# Minibinder mutations against a single-stranded DNA-binding protein

The target is a single-stranded DNA-binding protein from Erysipelotrichia.

Target sequence: MISDVFLTGRITKVLNKTTRYVEVERLVPDQGKYVVDNIPVSFWNKEPNSFFMKLNEGTLIVLRGRIQNEEQFGIIVIAEQLAVLGEKSLQPQGG

Starting binder sequence: DEEPYEFSERTLDEFFQDFERMSGREGKRRFMRFLMRILRELVRDGDREEMRQIIRMMFRVVRRNMGNDPEMMRMFFRMLREFMREAQ

Predicted structure:
Amino acid sequence: MISDVFLTGRITKVLNKTTRYVEVERLVPDQGKYVVDNIPVSFWNKEPNSFFMKLNEGTLIVLRGRIQNEEQFGIIVIAEQLAVLGEKSLQPQGG
Amino acid sequence: DEEPYEFSERTLDEFFQDFERMSGREGKRRFMRFLMRILRELVRDGDREEMRQIIRMMFRVVRRNMGNDPEMMRMFFRMLREFMREAQ
Repeated sequence: MISDVFLTGRITKVLNKTTRYVEVERLVPDQGKYVVDNIPVSFWNKEPNSFFMKLNEGTLIVLRGRIQNEEQFGIIVIAEQLAVLGEKSLQPQGG
Repeated sequence: DEEPYEFSERTLDEFFQDFERMSGREGKRRFMRFLMRILRELVRDGDREEMRQIIRMMFRVVRRNMGNDPEMMRMFFRMLREFMREAQ
């Protein structure tokens, strides 16, 4: 019953109406260089107008979720709990 | 859904509960490693004030959930010290 995935990474481009890529850096060098994984992530409510779909690129998030096999896309992560770290945007607030 | 998905002590307490439910004491160690992964990402931003804020938040969460366990507290400080050394 338990298939928990814990990720920390940065939101990048949109894959579809409900799914975004999250860039996760590998902590162990692979062949002497940093490698990033682009993990497709959907929020559990799968709303196109959700907070998750509106996050700026580069936003650092943490999540707990599960792995789900989607026929169209293969393995994706379904975020069941997600938080945006402190300063949501890389842009200054002084605007 | 209007609730903010803001990173907070409540969020970390909930993650702690998930880790502990999975594996008890090993879950506590994994939770601390998870915290260090977050810090590693934050160091890439170079915002020392934000990192200091997050470290204080993490300390409060660890103390609240594991403060009665001196071994876990020592482990947390050891991990944090190692992180600080690596971030240099």

All structures and outcomes here are computed rather than measured, and real binding may differ.

## The binder's N-terminal loop and helices

Candidate 1 introduces p.Tyr5Trp/p.Ile38Val/p.Asp45Gln/p.Glu50Asn into the binder. Tyr5 touches target Phe51 and makes a backbone hydrogen bond with target Val84. Ile38 meets target Val62 and Leu85, Asp45 forms a salt bridge with target Arg10, and Glu50 has no stable partner. Predicted binding is reduced. The binder cannot be placed reliably, and no single mutation can be blamed.

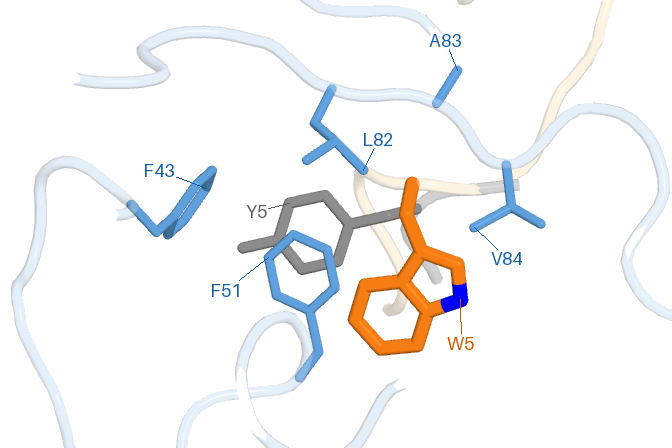
Binder p.Tyr5Trp near target Phe51 and Val84, with the old side chain gray, the new one orange and target residues blue. Here and below, any dashes link polar atoms that lie close in one sampled model; the discussion ignores those that don't recur across predictions.

Candidate 2, p.Arg40Tyr, replaces a helix 2 residue that makes no lasting target contact. Predicted binding is essentially unchanged, so the starting design stays. The tyrosine reaches target Leu27, apparently to little benefit.

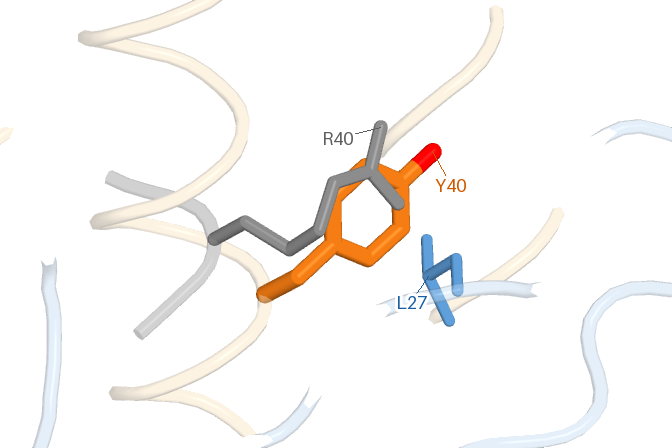
Binder p.Arg40Tyr with target Leu27.

In candidate 3, p.Thr11Ile alters a helix 1 residue resting against target Ala83. The modelled interaction gets much stronger, making this the best design so far. Ile11 touches target Gln81 as well as Ala83, and binder Phe15 and Phe34 gain contacts with the strand around target Phe6. A larger, nonpolar side chain probably seats the helix better on the target's sheet.

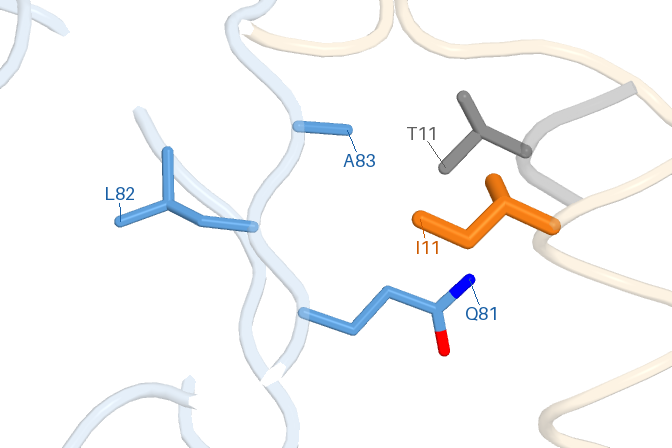
Binder p.Thr11Ile with target Gln81, Leu82 and Ala83.

Candidate 4 carries p.Pro4Asn/p.Asp18Ser. Loop residue Pro4 touches target Phe51, while Asp18 in helix 1 lies against target Phe6 and pairs with target Arg64. It is a poorer predicted binder and is dropped. Asn4 only grazes target Val84, and Ser18 keeps Phe6 but loses Arg64. The binder also shifts, breaking the backbone bond from its Tyr5 to Val84. Either mutation could be responsible.

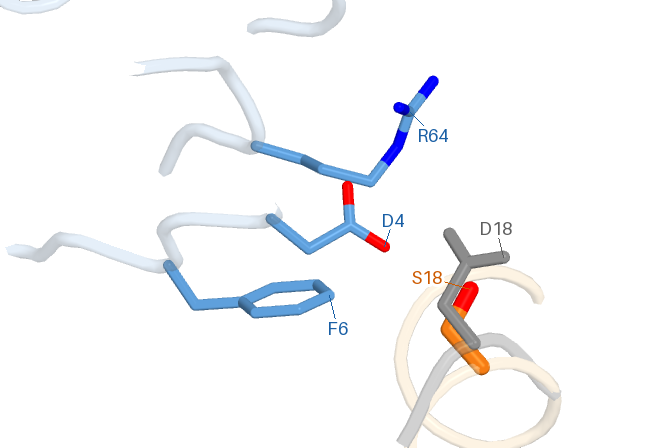
Binder p.Asp18Ser with target Asp4, Phe6 and Arg64.

Candidate 5, p.Glu14Met, changes a helix 1 residue hydrogen-bonded to target Gln81. The modelled interaction gets weaker, and Glu14 stays. Methionine hardly reaches Gln81, so it probably gives up a polar contact without useful packing in return.

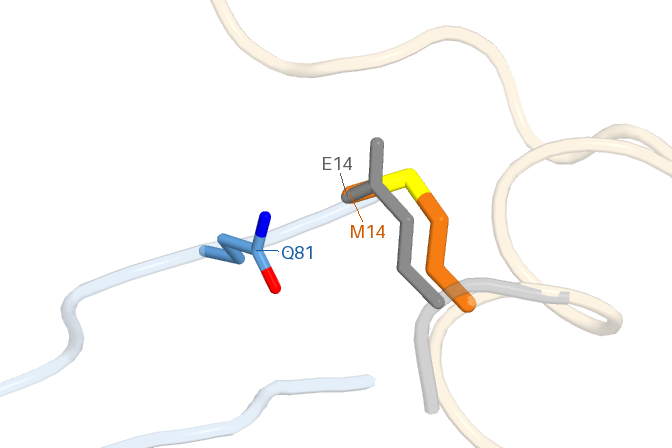
Binder p.Glu14Met with target Gln81.

## The regions around target Leu60 and Phe6

Candidate 6 combines p.Glu41Asn/p.Asp47Phe. Glu41 in helix 2 touches target Leu60 and pairs with target Arg10, but sits near the like-charged target Glu25. Asp47, in the following loop, has no regular partner. Predicted binding is greatly improved, and both mutations join the best design so far. Asn41 keeps Leu60 and hydrogen-bonds to the side chain and backbone of target Thr8. Phe47 lies across target Leu60, Gly86, Glu87 and Lys88. Relief of charge repulsion and added nonpolar coverage may both help, though their shares are unknown.

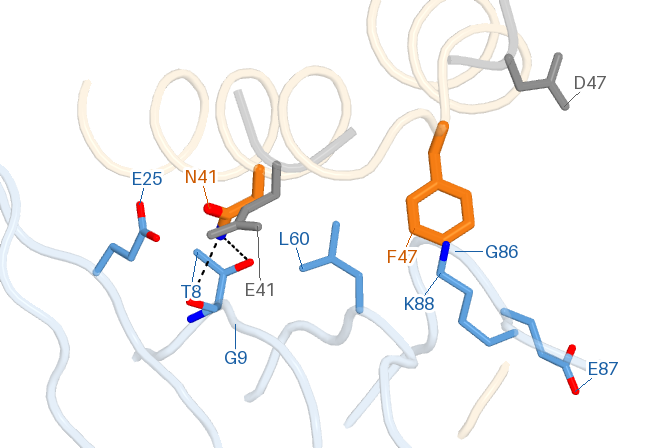
Binder p.Glu41Asn/p.Asp47Phe with target Thr8, Glu25, Leu60 and Gly86 to Lys88.

In candidate 7, p.Phe15His replaces a helix 1 ring that contacts target Phe6, Val62, Leu63 and Arg64. This is a poorer predicted binder, and the mutation is discarded. His15 keeps Phe6 and hydrogen-bonds to target Gln81, but loses the rest. A polar ring seems ill suited to this largely hydrophobic patch.

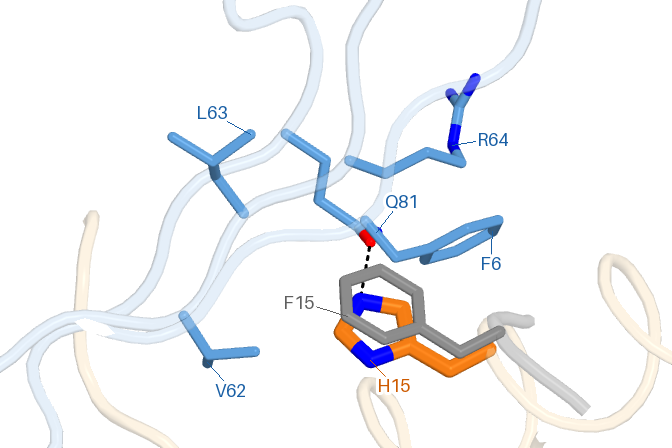
Binder p.Phe15His with target Phe6, Val62, Leu63, Arg64 and Gln81.

Candidate 8 carries p.Pro4Asn alone, at a proline that now just brushes target Leu82. Predicted binding is about the same, and Pro4 stays. Asn4 finds no partner. This points toward p.Asp18Ser as the costly change in candidate 4, although the background differs.

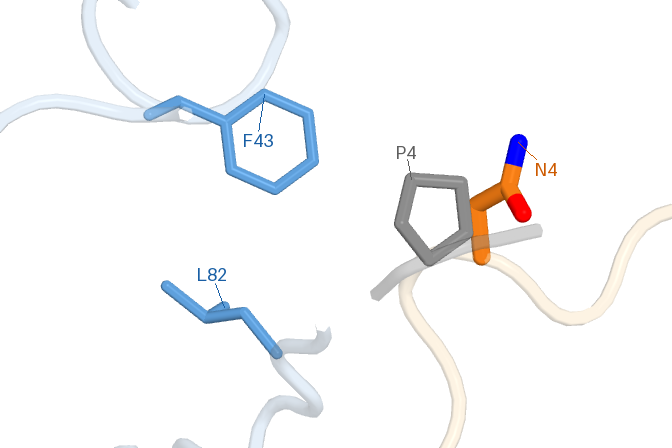
Binder p.Pro4Asn near target Phe43 and Leu82.

Candidate 9 is p.Arg33Phe/p.Glu50Ala. Arg33 in helix 2 has no persistent target contact, and Glu50 in helix 3 skims target Leu85. The modelled interaction gets weaker, so neither is kept. Neither new residue engages the target, and binder Leu42 loses Leu85. The contacts offer no clear explanation.

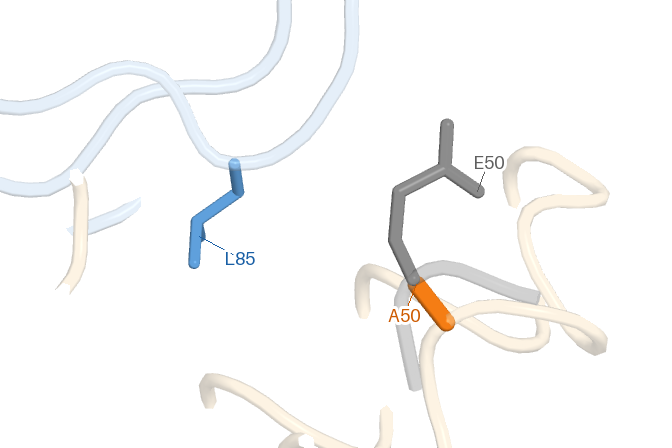
Binder p.Glu50Ala near target Leu85.

Candidate 10, p.Phe19Lys, removes a helix 1 ring lying against target Phe6. Predicted binding is roughly unchanged, and Phe19 is retained. Lys19 makes no stable contact and the binder repositions. Its Tyr5 loses target Phe51 and Val84, while its Ile11 gains target Phe6, Val62 and Leu63, which may compensate.

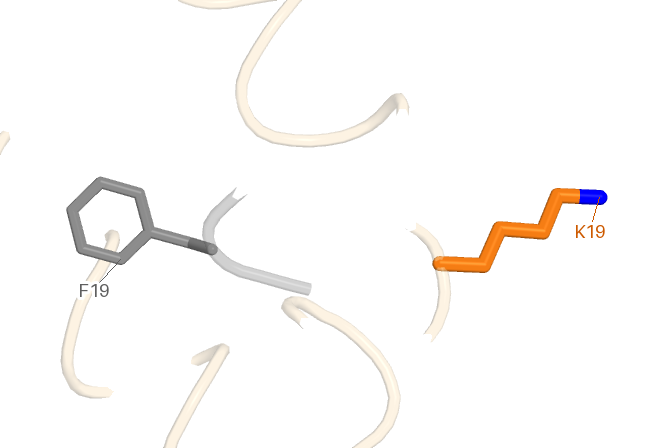
Binder p.Phe19Lys, with the old binder laid onto the new pose and no target residue close enough to draw.

## The target's Thr8 and Gln81 strands

Candidate 11 introduces p.Tyr5Arg/p.Asn41Trp. Tyr5 touches target Phe51 and Leu82 and bonds to the backbone of target Val84, while Asn41 engages target Thr8 and Leu60. Predicted binding is sharply reduced, and both are dropped. Arg5 bonds to target Gln81 and the Leu82 backbone instead. Trp41 spreads from Thr8 to target Glu23 and Glu25, but binder Leu42 loses target Leu60 and Leu85. The bulky ring may displace its neighbour, though the loop change could matter as much.

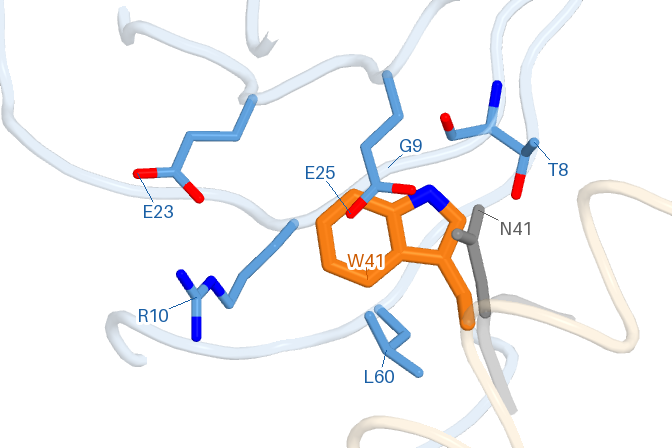
Binder p.Asn41Trp with target Thr8, Gly9, Arg10, Glu23, Glu25 and Leu60.

In candidate 12, p.Arg10Ser changes the binder's own Arg10, a helix 1 residue without a steady partner. The modelled interaction holds level, and the mutation is not adopted. Serine likewise stays clear of the target, as expected outside the interface.

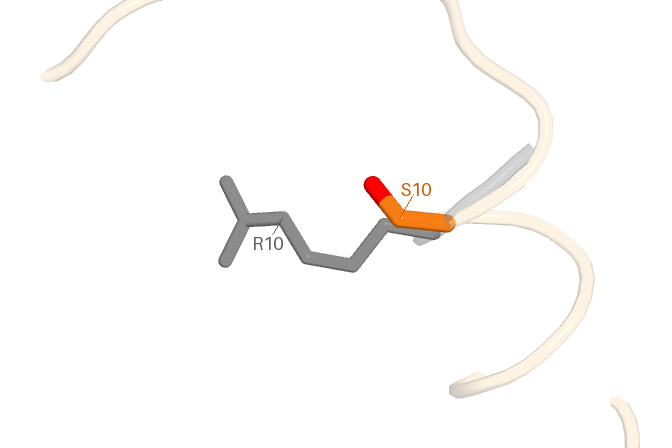
Binder p.Arg10Ser, with no target residue close enough to draw.

Candidate 13, p.Asp18Met, replaces the residue that touches target Phe6 and forms a salt bridge with target Arg64. It is a comparable predicted binder, so Asp18 remains. Met18 lies against both partners. Nonpolar contact can apparently stand in for the salt bridge, whereas the serine of candidate 4 does not reach Arg64.

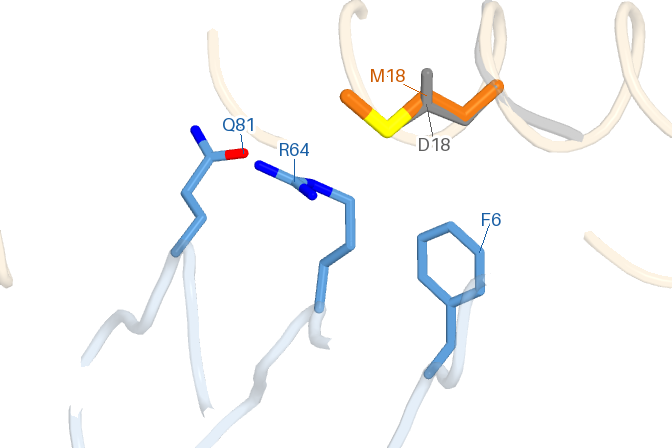
Binder p.Asp18Met with target Phe6, Arg64 and Gln81.

Candidate 14, p.Ile38Leu, alters a helix 2 residue nestled among target Thr8, Val62 and Leu85. The modelled interaction gets much weaker, and Ile38 stays. Leucine misses Val62, binder Leu42 loses Leu85, and binder Arg37 loses its hydrogen bond to the backbone of target Glu25. Since the two side chains are isomers, the site probably selects for shape as well as hydrophobicity.

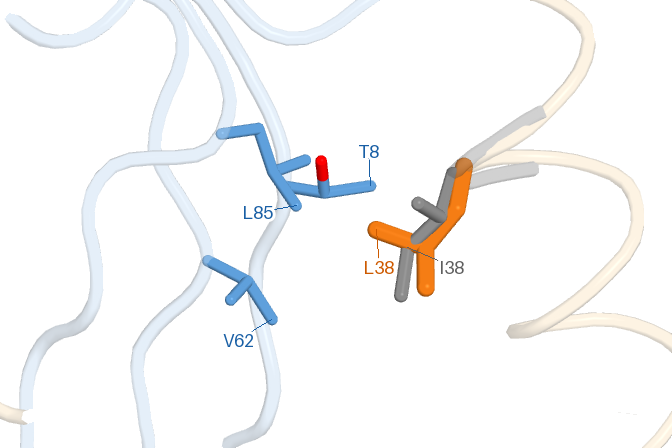
Binder p.Ile38Leu with target Thr8, Val62 and Leu85.

Candidate 15 carries p.Asp18Ser/p.Phe19Gln/p.Asn41Arg/p.Ile54Val. Asp18 and Phe19 both meet target Phe6, and Asp18 also pairs with target Arg64. Asn41 engages target Thr8 and Leu60, and Ile54 in helix 3 lightly touches target Leu85. This is a far poorer predicted binder and is set aside. Ser18 trades its partners for a hydrogen bond to target Asp4, Gln19 keeps Phe6, and Val54 loses contact. Arg41 gives up the Thr8 bonds and brings positive charge near target Arg10. That repulsion is a plausible cost, but no mutation is isolated.

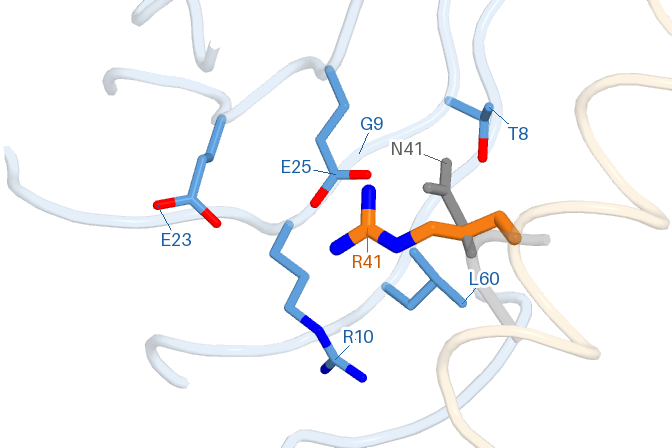
Binder p.Asn41Arg with target Thr8, Arg10, Glu25 and Leu60.

Candidate 16 is p.Phe7Leu/p.Glu14Ala/p.Phe15Ala/p.Phe47Leu. In helix 1, Phe7 touches target Val62, Ala83 and Leu85, Glu14 bonds to target Gln81, and Phe15 covers target Phe6 and Val62 to Arg64. Phe47 spans target Leu60 and Gly86 to Lys88. Predicted binding is improved, and all the mutations are kept. The binder adopts a shifted pose, with Leu7 against target Gln81 and Ala83, both alanines against target Phe6, and Leu47 against target Gly86 and Glu87. Binder Ile11 gains Phe6, Tyr5 moves its hydrogen bond to the target Leu85 backbone, and Asp18 loses its salt bridge. Smaller side chains may together let helix 1 settle closer, which would explain why positions 14 and 15 accept change here but not in the earlier single mutations.

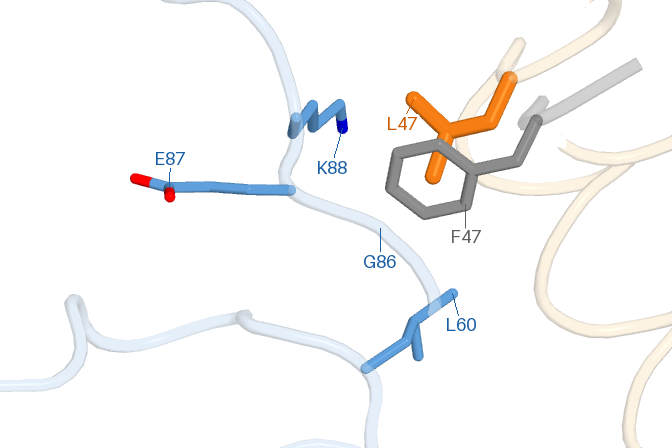
Binder p.Phe47Leu with target Leu60, Gly86, Glu87 and Lys88.

## The complex as a whole

Candidate 16 is the best design overall and a far better predicted binder than the start, with a confidently modelled interface. It carries p.Phe7Leu/p.Thr11Ile/p.Glu14Ala/p.Phe15Ala/p.Glu41Asn/p.Asp47Leu.

Final binder sequence: DEEPYELSERILDAAFQDFERMSGREGKRRFMRFLMRILRNLVRDGLREEMRQIIRMMFRVVRRNMGNDPEMMRMFFRMLREFMREAQ

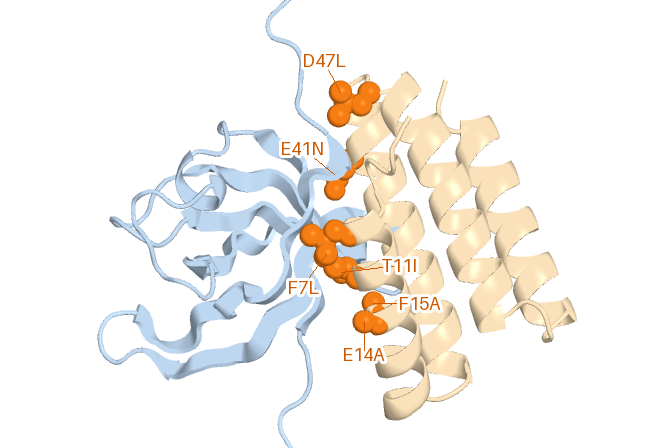
The final complex, with the target pale blue, the binder pale orange and side chains that differ from the start as orange spheres.

The predictions favor well-fitted nonpolar side chains over target Phe6, Leu60, Val62 and Leu85. Binder Ile11 and Ile38 have the clearest support, and Phe34 and Leu42 extend the hydrophobic surface. Leucine at 7 and alanines at 14 and 15 are favored as a set, alongside leucine at 47. A compact, neutral residue at 41 and a nonpolar one at 47 are likewise supported only together.

At the margin, the favored design pairs binder Arg40 and Arg44 with target Glu25, and binder Asp45 with target Arg10. Binder positions 4, 10, 19 and 40 tolerate the single changes tried, and 18 accepts methionine.

The predictions argue against leucine at binder position 38, and against methionine at 14 or histidine at 15 as lone changes. Less certainly, they disfavor serine at 18 and bulky or charged residues at 41.